Student: The target is Glutaredoxin 3: MANVEIYTKETCPYCHRAKALLSSKGVSFQELPIDGNAAKREEMIKRSGRTTVPQIFIDAQHIGGCDDLYALDARGGLDPLLK

The starting antibody Fv is: VH: QVQLVQSGAEVKKPGSSVKVSCKASGGSFSTDIFSWVRQAPGQGLEWMGWIVPFFNFANYAQKFQGRVIITADESSNTAYMELNSLKSEDTAVYYCAKHYFDDSSDDDDDSLGGMDIWGQGTMVTVSS VL: DIVLTQTPLSLPVSLGDQASISCRSSQSSLDDYGKILLHWYLQKPGQSPKLLIYKISNRASGVPDRFSGSGSGTDFTLKISRVEAEDLGVYFCSQDYDGEIITFGAGTKLELK

Modelled complex:
Amino acid sequence: MANVEIYTKETCPYCHRAKALLSSKGVSFQELPIDGNAAKREEMIKRSGRTTVPQIFIDAQHIGGCDDLYALDARGGLDPLLK
Amino acid sequence: QVQLVQSGAEVKKPGSSVKVSCKASGGSFSTDIFSWVRQAPGQGLEWMGWIVPFFNFANYAQKFQGRVIITADESSNTAYMELNSLKSEDTAVYYCAKHYFDDSSDDDDDSLGGMDIWGQGTMVTVSS
Amino acid sequence: DIVLTQTPLSLPVSLGDQASISCRSSQSSLDDYGKILLHWYLQKPGQSPKLLIYKISNRASGVPDRFSGSGSGTDFTLKISRVEAEDLGVYFCSQDYDGEIITFGAGTKLELK
Repeated sequence: MANVEIYTKETCPYCHRAKALLSSKGVSFQELPIDGNAAKREEMIKRSGRTTVPQIFIDAQHIGGCDDLYALDARGGLDPLLK
Repeated sequence: QVQLVQSGAEVKKPGSSVKVSCKASGGSFSTDIFSWVRQAPGQGLEWMGWIVPFFNFANYAQKFQGRVIITADESSNTAYMELNSLKSEDTAVYYCAKHYFDDSSDDDDDSLGGMDIWGQGTMVTVSS
Repeated sequence: DIVLTQTPLSLPVSLGDQASISCRSSQSSLDDYGKILLHWYLQKPGQSPKLLIYKISNRASGVPDRFSGSGSGTDFTLKISRVEAEDLGVYFCSQDYDGEIITFGAGTKLELK
């Protein structure tokens, strides 16, 4: 039961694509919207070192964005982290 | 190897609606991102919106907000675009397209790679 | 909204010429949250658009290396080192602001003199 967190914006298709992958694996995640929330955006930047959404954390480990999540999955590394 | 096959041409009267289908074969339909783009005769390209089928969640260009409905049916791997209250200015070829994703973990974070797979287009003619 | 300005709108060439097409975005950055991601498409008569260049400078699969893209900020360029007959058609630049807005330039018609 991994703790999955994802920083998002509603109009970002990558955010939806990342959530679709996690949901397709039956994983619950905590969504952290940054829409209109400068403090939450600063939190994301400080935690990830990145300024763009999405940013995904699994058990507080920074995975990266949508492309990083899909690349991790393609090489078989995502499922073990989600257990 | 993704292919997108669209429904056939339509002739419509002003004030009616049209629903164009786009059937995907290959790929991971539910987790891909699909856009609808139109092109009036002799004109350029105009983006209408995108959809992520898994959530049936669509985002629309402001110009089309309130007139366009983009949906997906995962069981048939088909996306749909419905345009309501048709006007003669809506005469165009309507394309569906799948966005490219670069799955490498390089420094190009969370960027659309453009629309790499396009349907053949569906001509919609609005005339009385 | 965001405007992509392509120049020229028509580009007459002879086969073998070098061609250069410019695309300028009306915005240098949406805000600190977004990037300008610029793509190039070619549409030949009677065909769907085809992706040529994505993310400013990356050639799509099967695109010959005579096509190159460059640029930064608001100014972007597509170059064709030696124009061939199959390169004729309309070129569109397109931009994506973090997936929120997708826009197209008006197109540049590459045609024989």

Where do they meet?

Tutor: Around the target's T11 to R17 stretch, the helix continuing to S24, and neighbouring patches near R50 and D67. Numbering is sequential along each chain; I label binder residues heavy or light, and unlabelled residues are the target's. All structures and binding effects here are computed predictions, not experimental measurements.

Student: The best design so far is our template. What does the first step, light G99→Y, do?

Tutor: Predicted binding is about unchanged. The glycine in CDR-L3 only grazes T11 and P13, while tyrosine rests against C12 and P13. The extra contact brings no clear benefit, so the template stays.

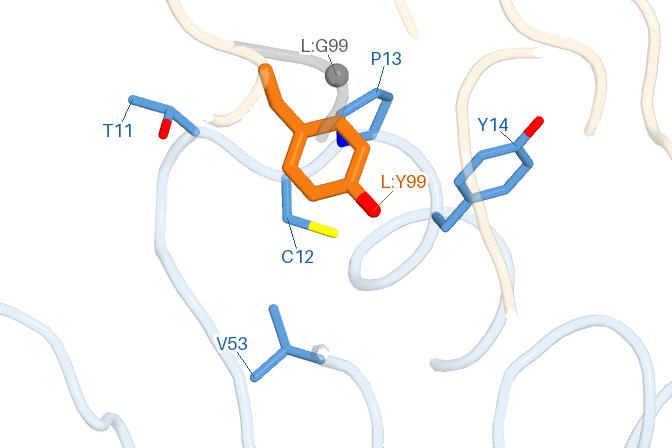
Light G99→Y near C12 and P13, with the old side chain gray, the new one orange and target residues blue. Each close-up shows one of several predicted models, with close polar atoms joined by dashes; a bond that most other predictions lack is treated as absent in the text.

Student: How about heavy I33→H, F101→I and S105→N?

Tutor: That variant is predicted to bind worse. In the template, heavy I33 and F101 form a hydrophobic surface against P13, Y14 and R17, while heavy S105 has no steady contact. Disturbing that surface may be costly, but the variant has no reliable pose to confirm it.

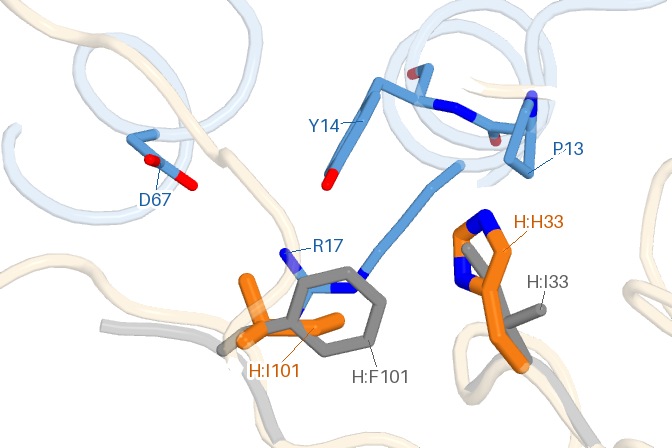
Heavy I33→H and F101→I on the template's pose, near P13, Y14 and R17.

Student: And heavy S111→T?

Tutor: It makes little predicted difference. The serine's backbone hydrogen bond to Y14 gives way to faint contact with Y14 and D67, while heavy D108 reaches R50. We keep serine.

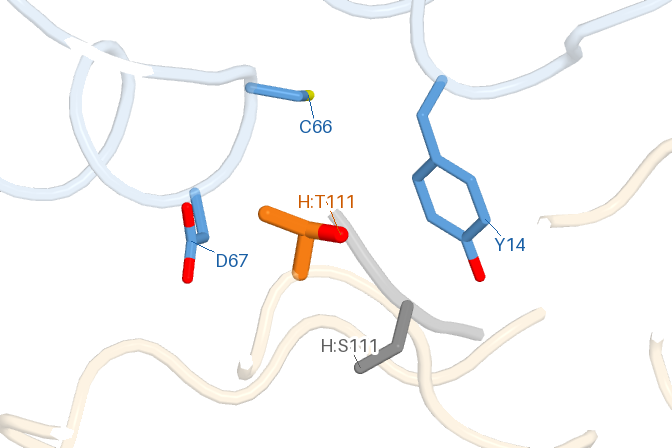
Heavy S111→T near Y14, C66 and D67.

Student: What about heavy F55→M, F57→L and D110→G?

Tutor: Together they are predicted to weaken binding. They remove aromatic rings lying against H16, K19 and A20, plus an aspartate that hydrogen-bonds to the backbone of C66 and D67. The new pose is uncertain, and any of those losses could matter.

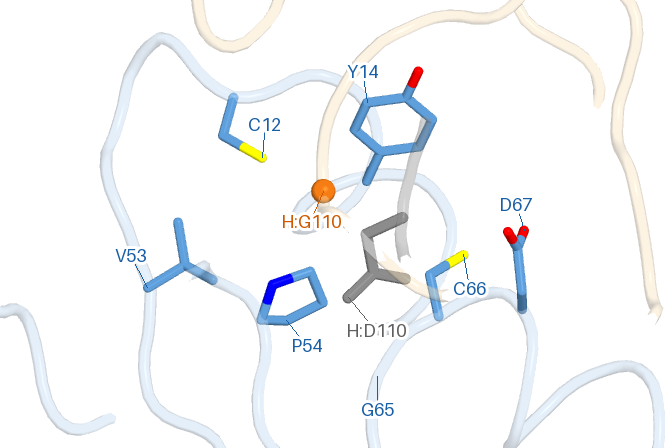
Heavy D110→G on the template's pose, near Y14, C66 and D67.

Student: Next, heavy F54→Y with G113→H?

Tutor: This pair is predicted to bind better and becomes the template. Tyrosine keeps the ring's packing on A20, S23 and S24, and histidine brushes Y14 and D67 where glycine had no steady contact. A hydroxyl could suit those serines, but the contacts barely change and don't settle which substitution helps.

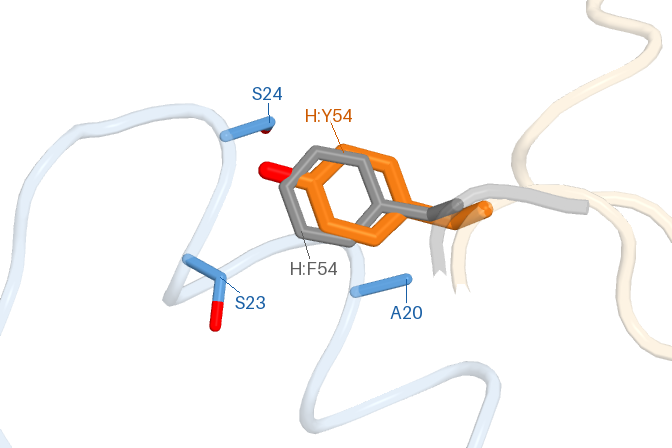
Heavy F54→Y beside A20, S23 and S24.

Student: What follows from heavy D32→W and Y54→V with light Y33→L?

Tutor: They are predicted to weaken binding greatly. Heavy D32 sits at the edge of R17 and light Y33 at the edge of K9 and R41, whereas heavy Y54 lies against the helix. Valine may be too short to replace that ring, though no dependable pose shows it.

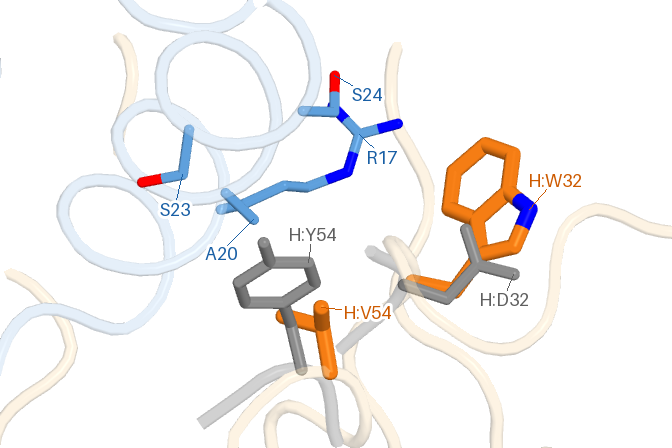
Heavy Y54→V and D32→W near R17, A20, S23 and S24.

Student: And light D31→I?

Tutor: Predicted binding holds level. Neither side chain contacts the target steadily, although light Y33 now leans on R41. The template is unchanged.

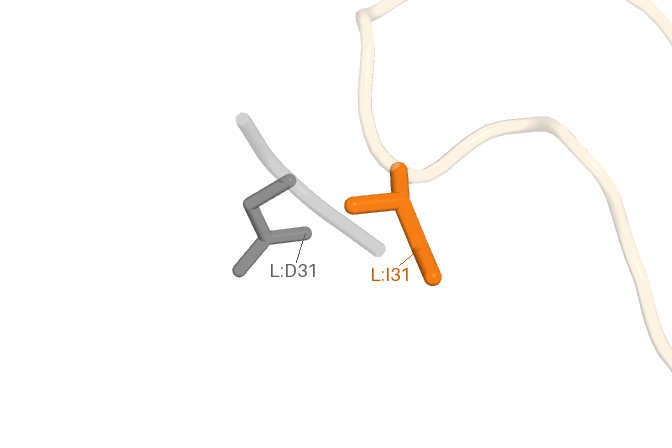
Light D31→I, with no target residue close enough to draw.

Student: What about heavy I33→V and S105→I?

Tutor: The pair is predicted to bind about as well and is not carried forward. The smaller valine keeps P13 and R17 but loses Y14, and heavy position 105 gives up a faint touch on D67 and A71. New light-chain contacts with R41 and E42 may compensate.

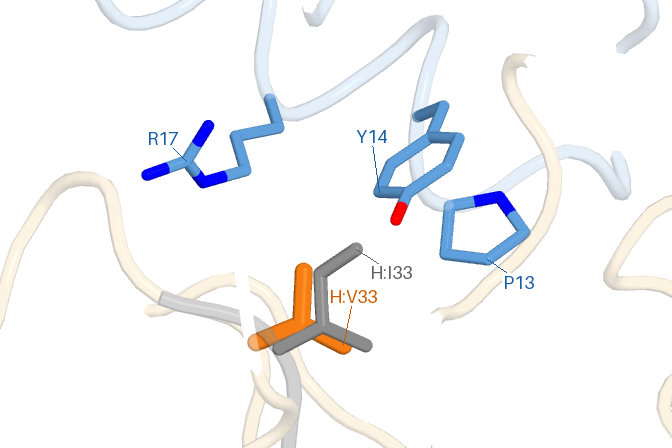
Heavy I33→V beside P13, Y14 and R17.

Student: Now heavy S111→D with light G34→E?

Tutor: These are predicted to strengthen binding, and both enter the template. Heavy position 111 trades its backbone bond to Y14 for hydrogen bonds to the backbone of C66 and D67. Backbone NH groups at a helix's start often welcome a carboxylate, which may outweigh repulsion from D67's side chain. Light E34 just reaches R41, which glycine did not. Elsewhere, heavy D32 pairs with R17, and heavy H99 and D110 bond to Y14 and T52 respectively. Neither substitution can take sole credit.

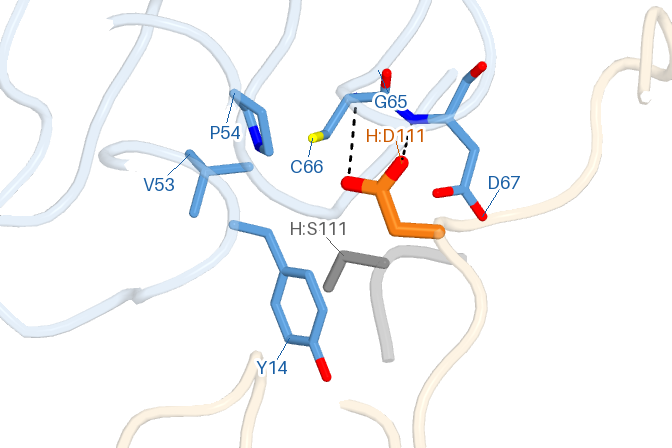
Heavy S111→D near Y14, G65, C66 and D67.

Student: What does heavy D102→S do?

Tutor: It is predicted to bind better, so we keep it. The aspartate hovered near D67, whereas serine hydrogen-bonds to it through the binder's backbone. Removing a negative charge plausibly lets CDR-H3 approach this acidic residue.

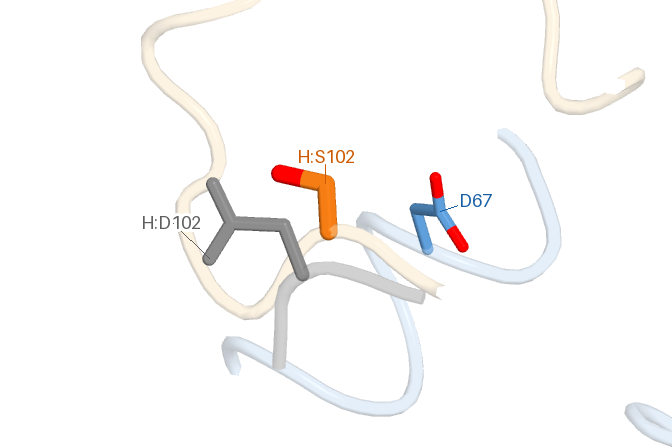
Heavy D102→S beside D67.

Student: And light D98→N?

Tutor: The prediction hardly moves, and the template stands. The neutral amide loses the salt bridge to K9 and only skims K9, C12, P13 and V53. Light E100 picks up a bridge to K9, perhaps covering the loss.

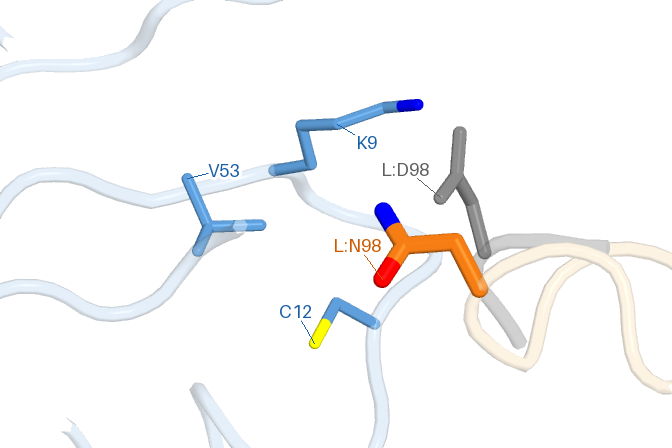
Light D98→N near K9, C12 and V53.

Student: How do heavy W50→Y and Y54→S fare?

Tutor: The variant is predicted to bind much worse. Tryptophan spans T11, C12, P13 and H16; tyrosine packs only against P13, though it bonds to T11's backbone. Serine loses the packing and backbone hydrogen bonds at S23 and S24, scarcely reaching A20. The bridge from heavy D32 to R17 also goes. Broad ring coverage seems important at one or both positions.

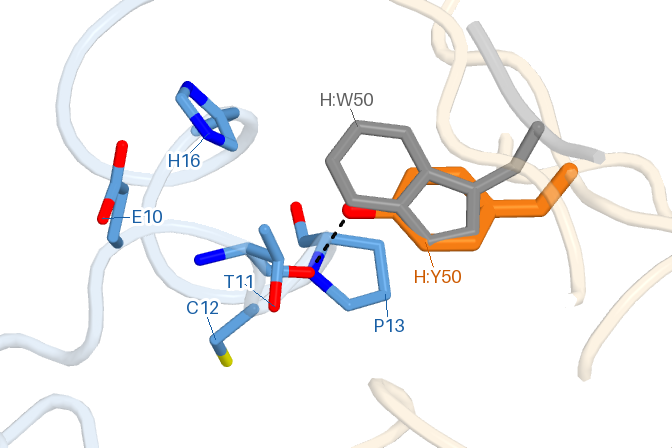
Heavy W50→Y near T11, C12, P13 and H16.

Student: Then heavy Y54→M with light Y33→F and E100→N?

Tutor: A large weakening of binding is predicted, with no trustworthy pose. In the template, heavy Y54 bonds to the helix backbone, light Y33 rests on I45 and T51, and light E100 on T11. Two hydroxyls and a charge vanish together, so the cause stays open.

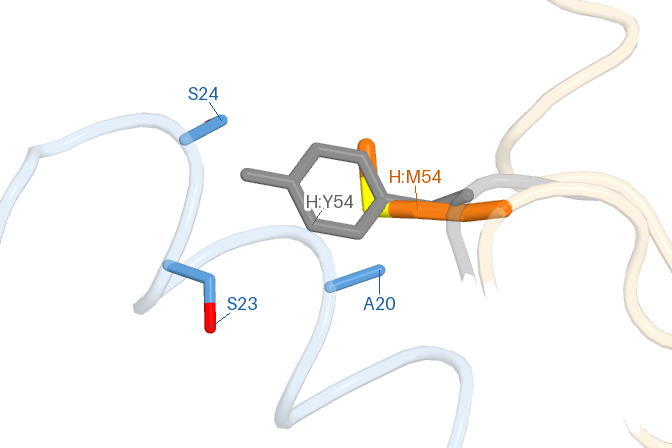
Heavy Y54→M beside A20, S23 and S24.

Student: What about heavy I33→T with light Y33→N?

Tutor: This is predicted to bind far worse. Heavy I33 covers P13, Y14 and R17, and light Y33 covers I45 and T51. Smaller polar side chains probably serve these patches poorly, but the model cannot place the variant confidently.

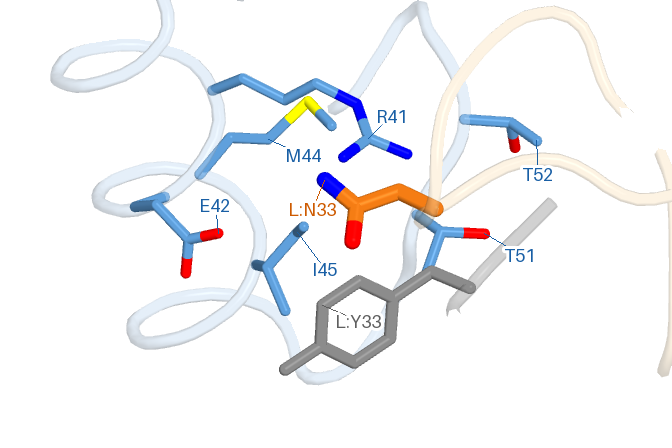
Light Y33→N on the template's pose, near R41, I45 and T51.

Student: And heavy V52→I?

Tutor: That single added carbon is predicted to weaken binding sharply. Isoleucine keeps valine's contact with H16 and adds R17, but heavy D32 loses its bridge to R17, heavy Y54 its bond to S24, and heavy F57 its contact with E10. The space seems tight enough that extra bulk displaces the neighbours.

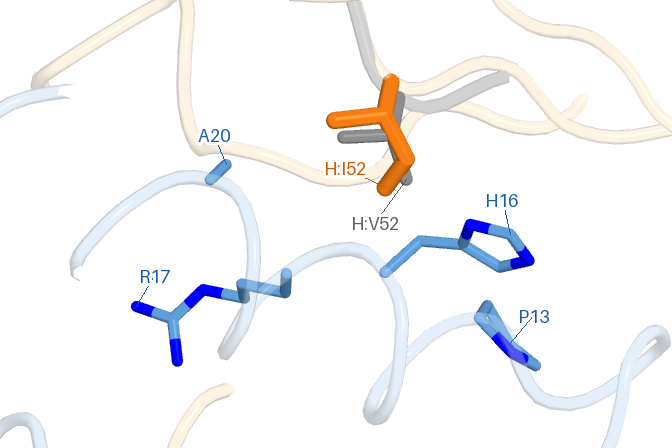
Heavy V52→I near H16 and R17.

Student: What happens with heavy D103→W?

Tutor: It is predicted to bind worse. Aspartate merely grazes A71, while tryptophan packs against Y70 and A74, but the bond from heavy S102 to D67 is lost. The large ring may shift the loop unfavorably.

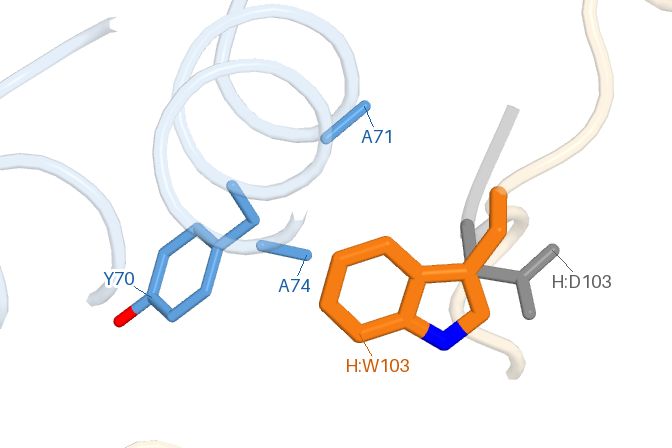
Heavy D103→W near Y70, A71 and A74.

Student: And heavy D103→Y and L112→S with light D98→N?

Tutor: The combination is predicted to strengthen binding and becomes the template. Tyrosine reaches Y70 and A74, serine adds a hydrogen bond to Y14 while retaining leucine's contact there, and asparagine exchanges the K9 bridge for a bond to V53's backbone. Heavy S102 loses its D67 bond here too, so that loss alone cannot explain the tryptophan result. Light D98→N changed little alone, suggesting that the heavy substitutions contribute, separately or in combination with it.

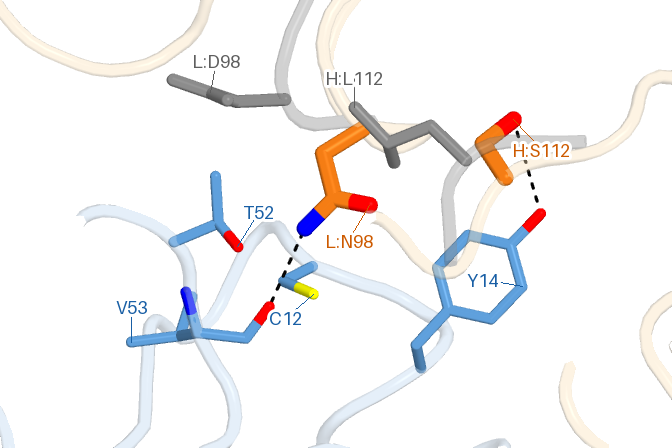
Light D98→N and heavy L112→S near Y14 and V53, with the old binder laid onto the new pose.

Student: What about heavy D106→L and D107→S?

Tutor: Predicted binding is much the same, so neither is kept. Heavy D107's charge no longer sits near D67, but neither new side chain contacts the target steadily.

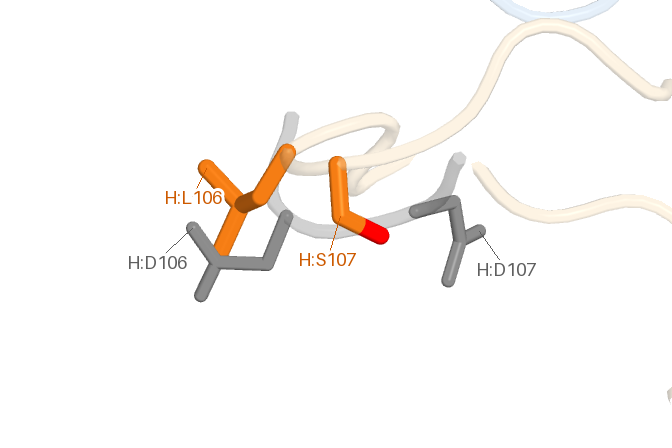
Heavy D106→L and D107→S, with the old binder laid onto the new pose and no target residue close enough to draw.

Student: Which design is best overall?

Tutor: The one carrying heavy F54→Y, D102→S, D103→Y, S111→D, L112→S and G113→H, with light G34→E and D98→N. It is predicted to bind far better than the start, with a confidently modelled interface.

Its sequence is: VH: QVQLVQSGAEVKKPGSSVKVSCKASGGSFSTDIFSWVRQAPGQGLEWMGWIVPYFNFANYAQKFQGRVIITADESSNTAYMELNSLKSEDTAVYYCAKHYFSYSSDDDDDDSHGMDIWGQGTMVTVSS VL: DIVLTQTPLSLPVSLGDQASISCRSSQSSLDDYEKILLHWYLQKPGQSPKLLIYKISNRASGVPDRFSGSGSGTDFTLKISRVEAEDLGVYFCSQDYNGEIITFGAGTKLELK

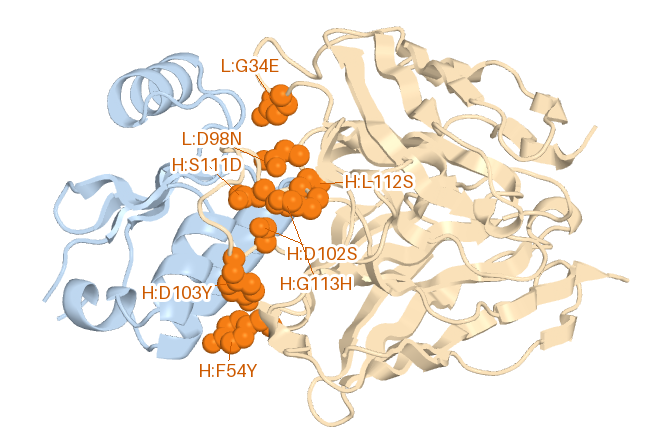
The final complex, with the target pale blue, the binder pale orange and side chains that differ from the start as orange spheres.

Student: So what does this target want?

Tutor: The predictions favor a hydrophobic, largely aromatic surface against T11 through S24: heavy W50, Y54, F55, F57 and F101, with isoleucine or valine at heavy 33 and a compact valine at heavy 52. Light Y33 covers I45 and T51, and heavy Y103 covers Y70 and A74.

Around these, they favor well-placed polar groups: heavy D111 at the C66 and D67 backbone, heavy H99 and S112 at Y14, a neutral serine at heavy 102, and acids facing K9, R17 and R41.

They argue against enlarging heavy 52 and against tryptophan at heavy 103. Replacing the core rings or making heavy 33 polar also looks risky, though that evidence comes from combined substitutions. Extra contact alone does not ensure better predicted binding.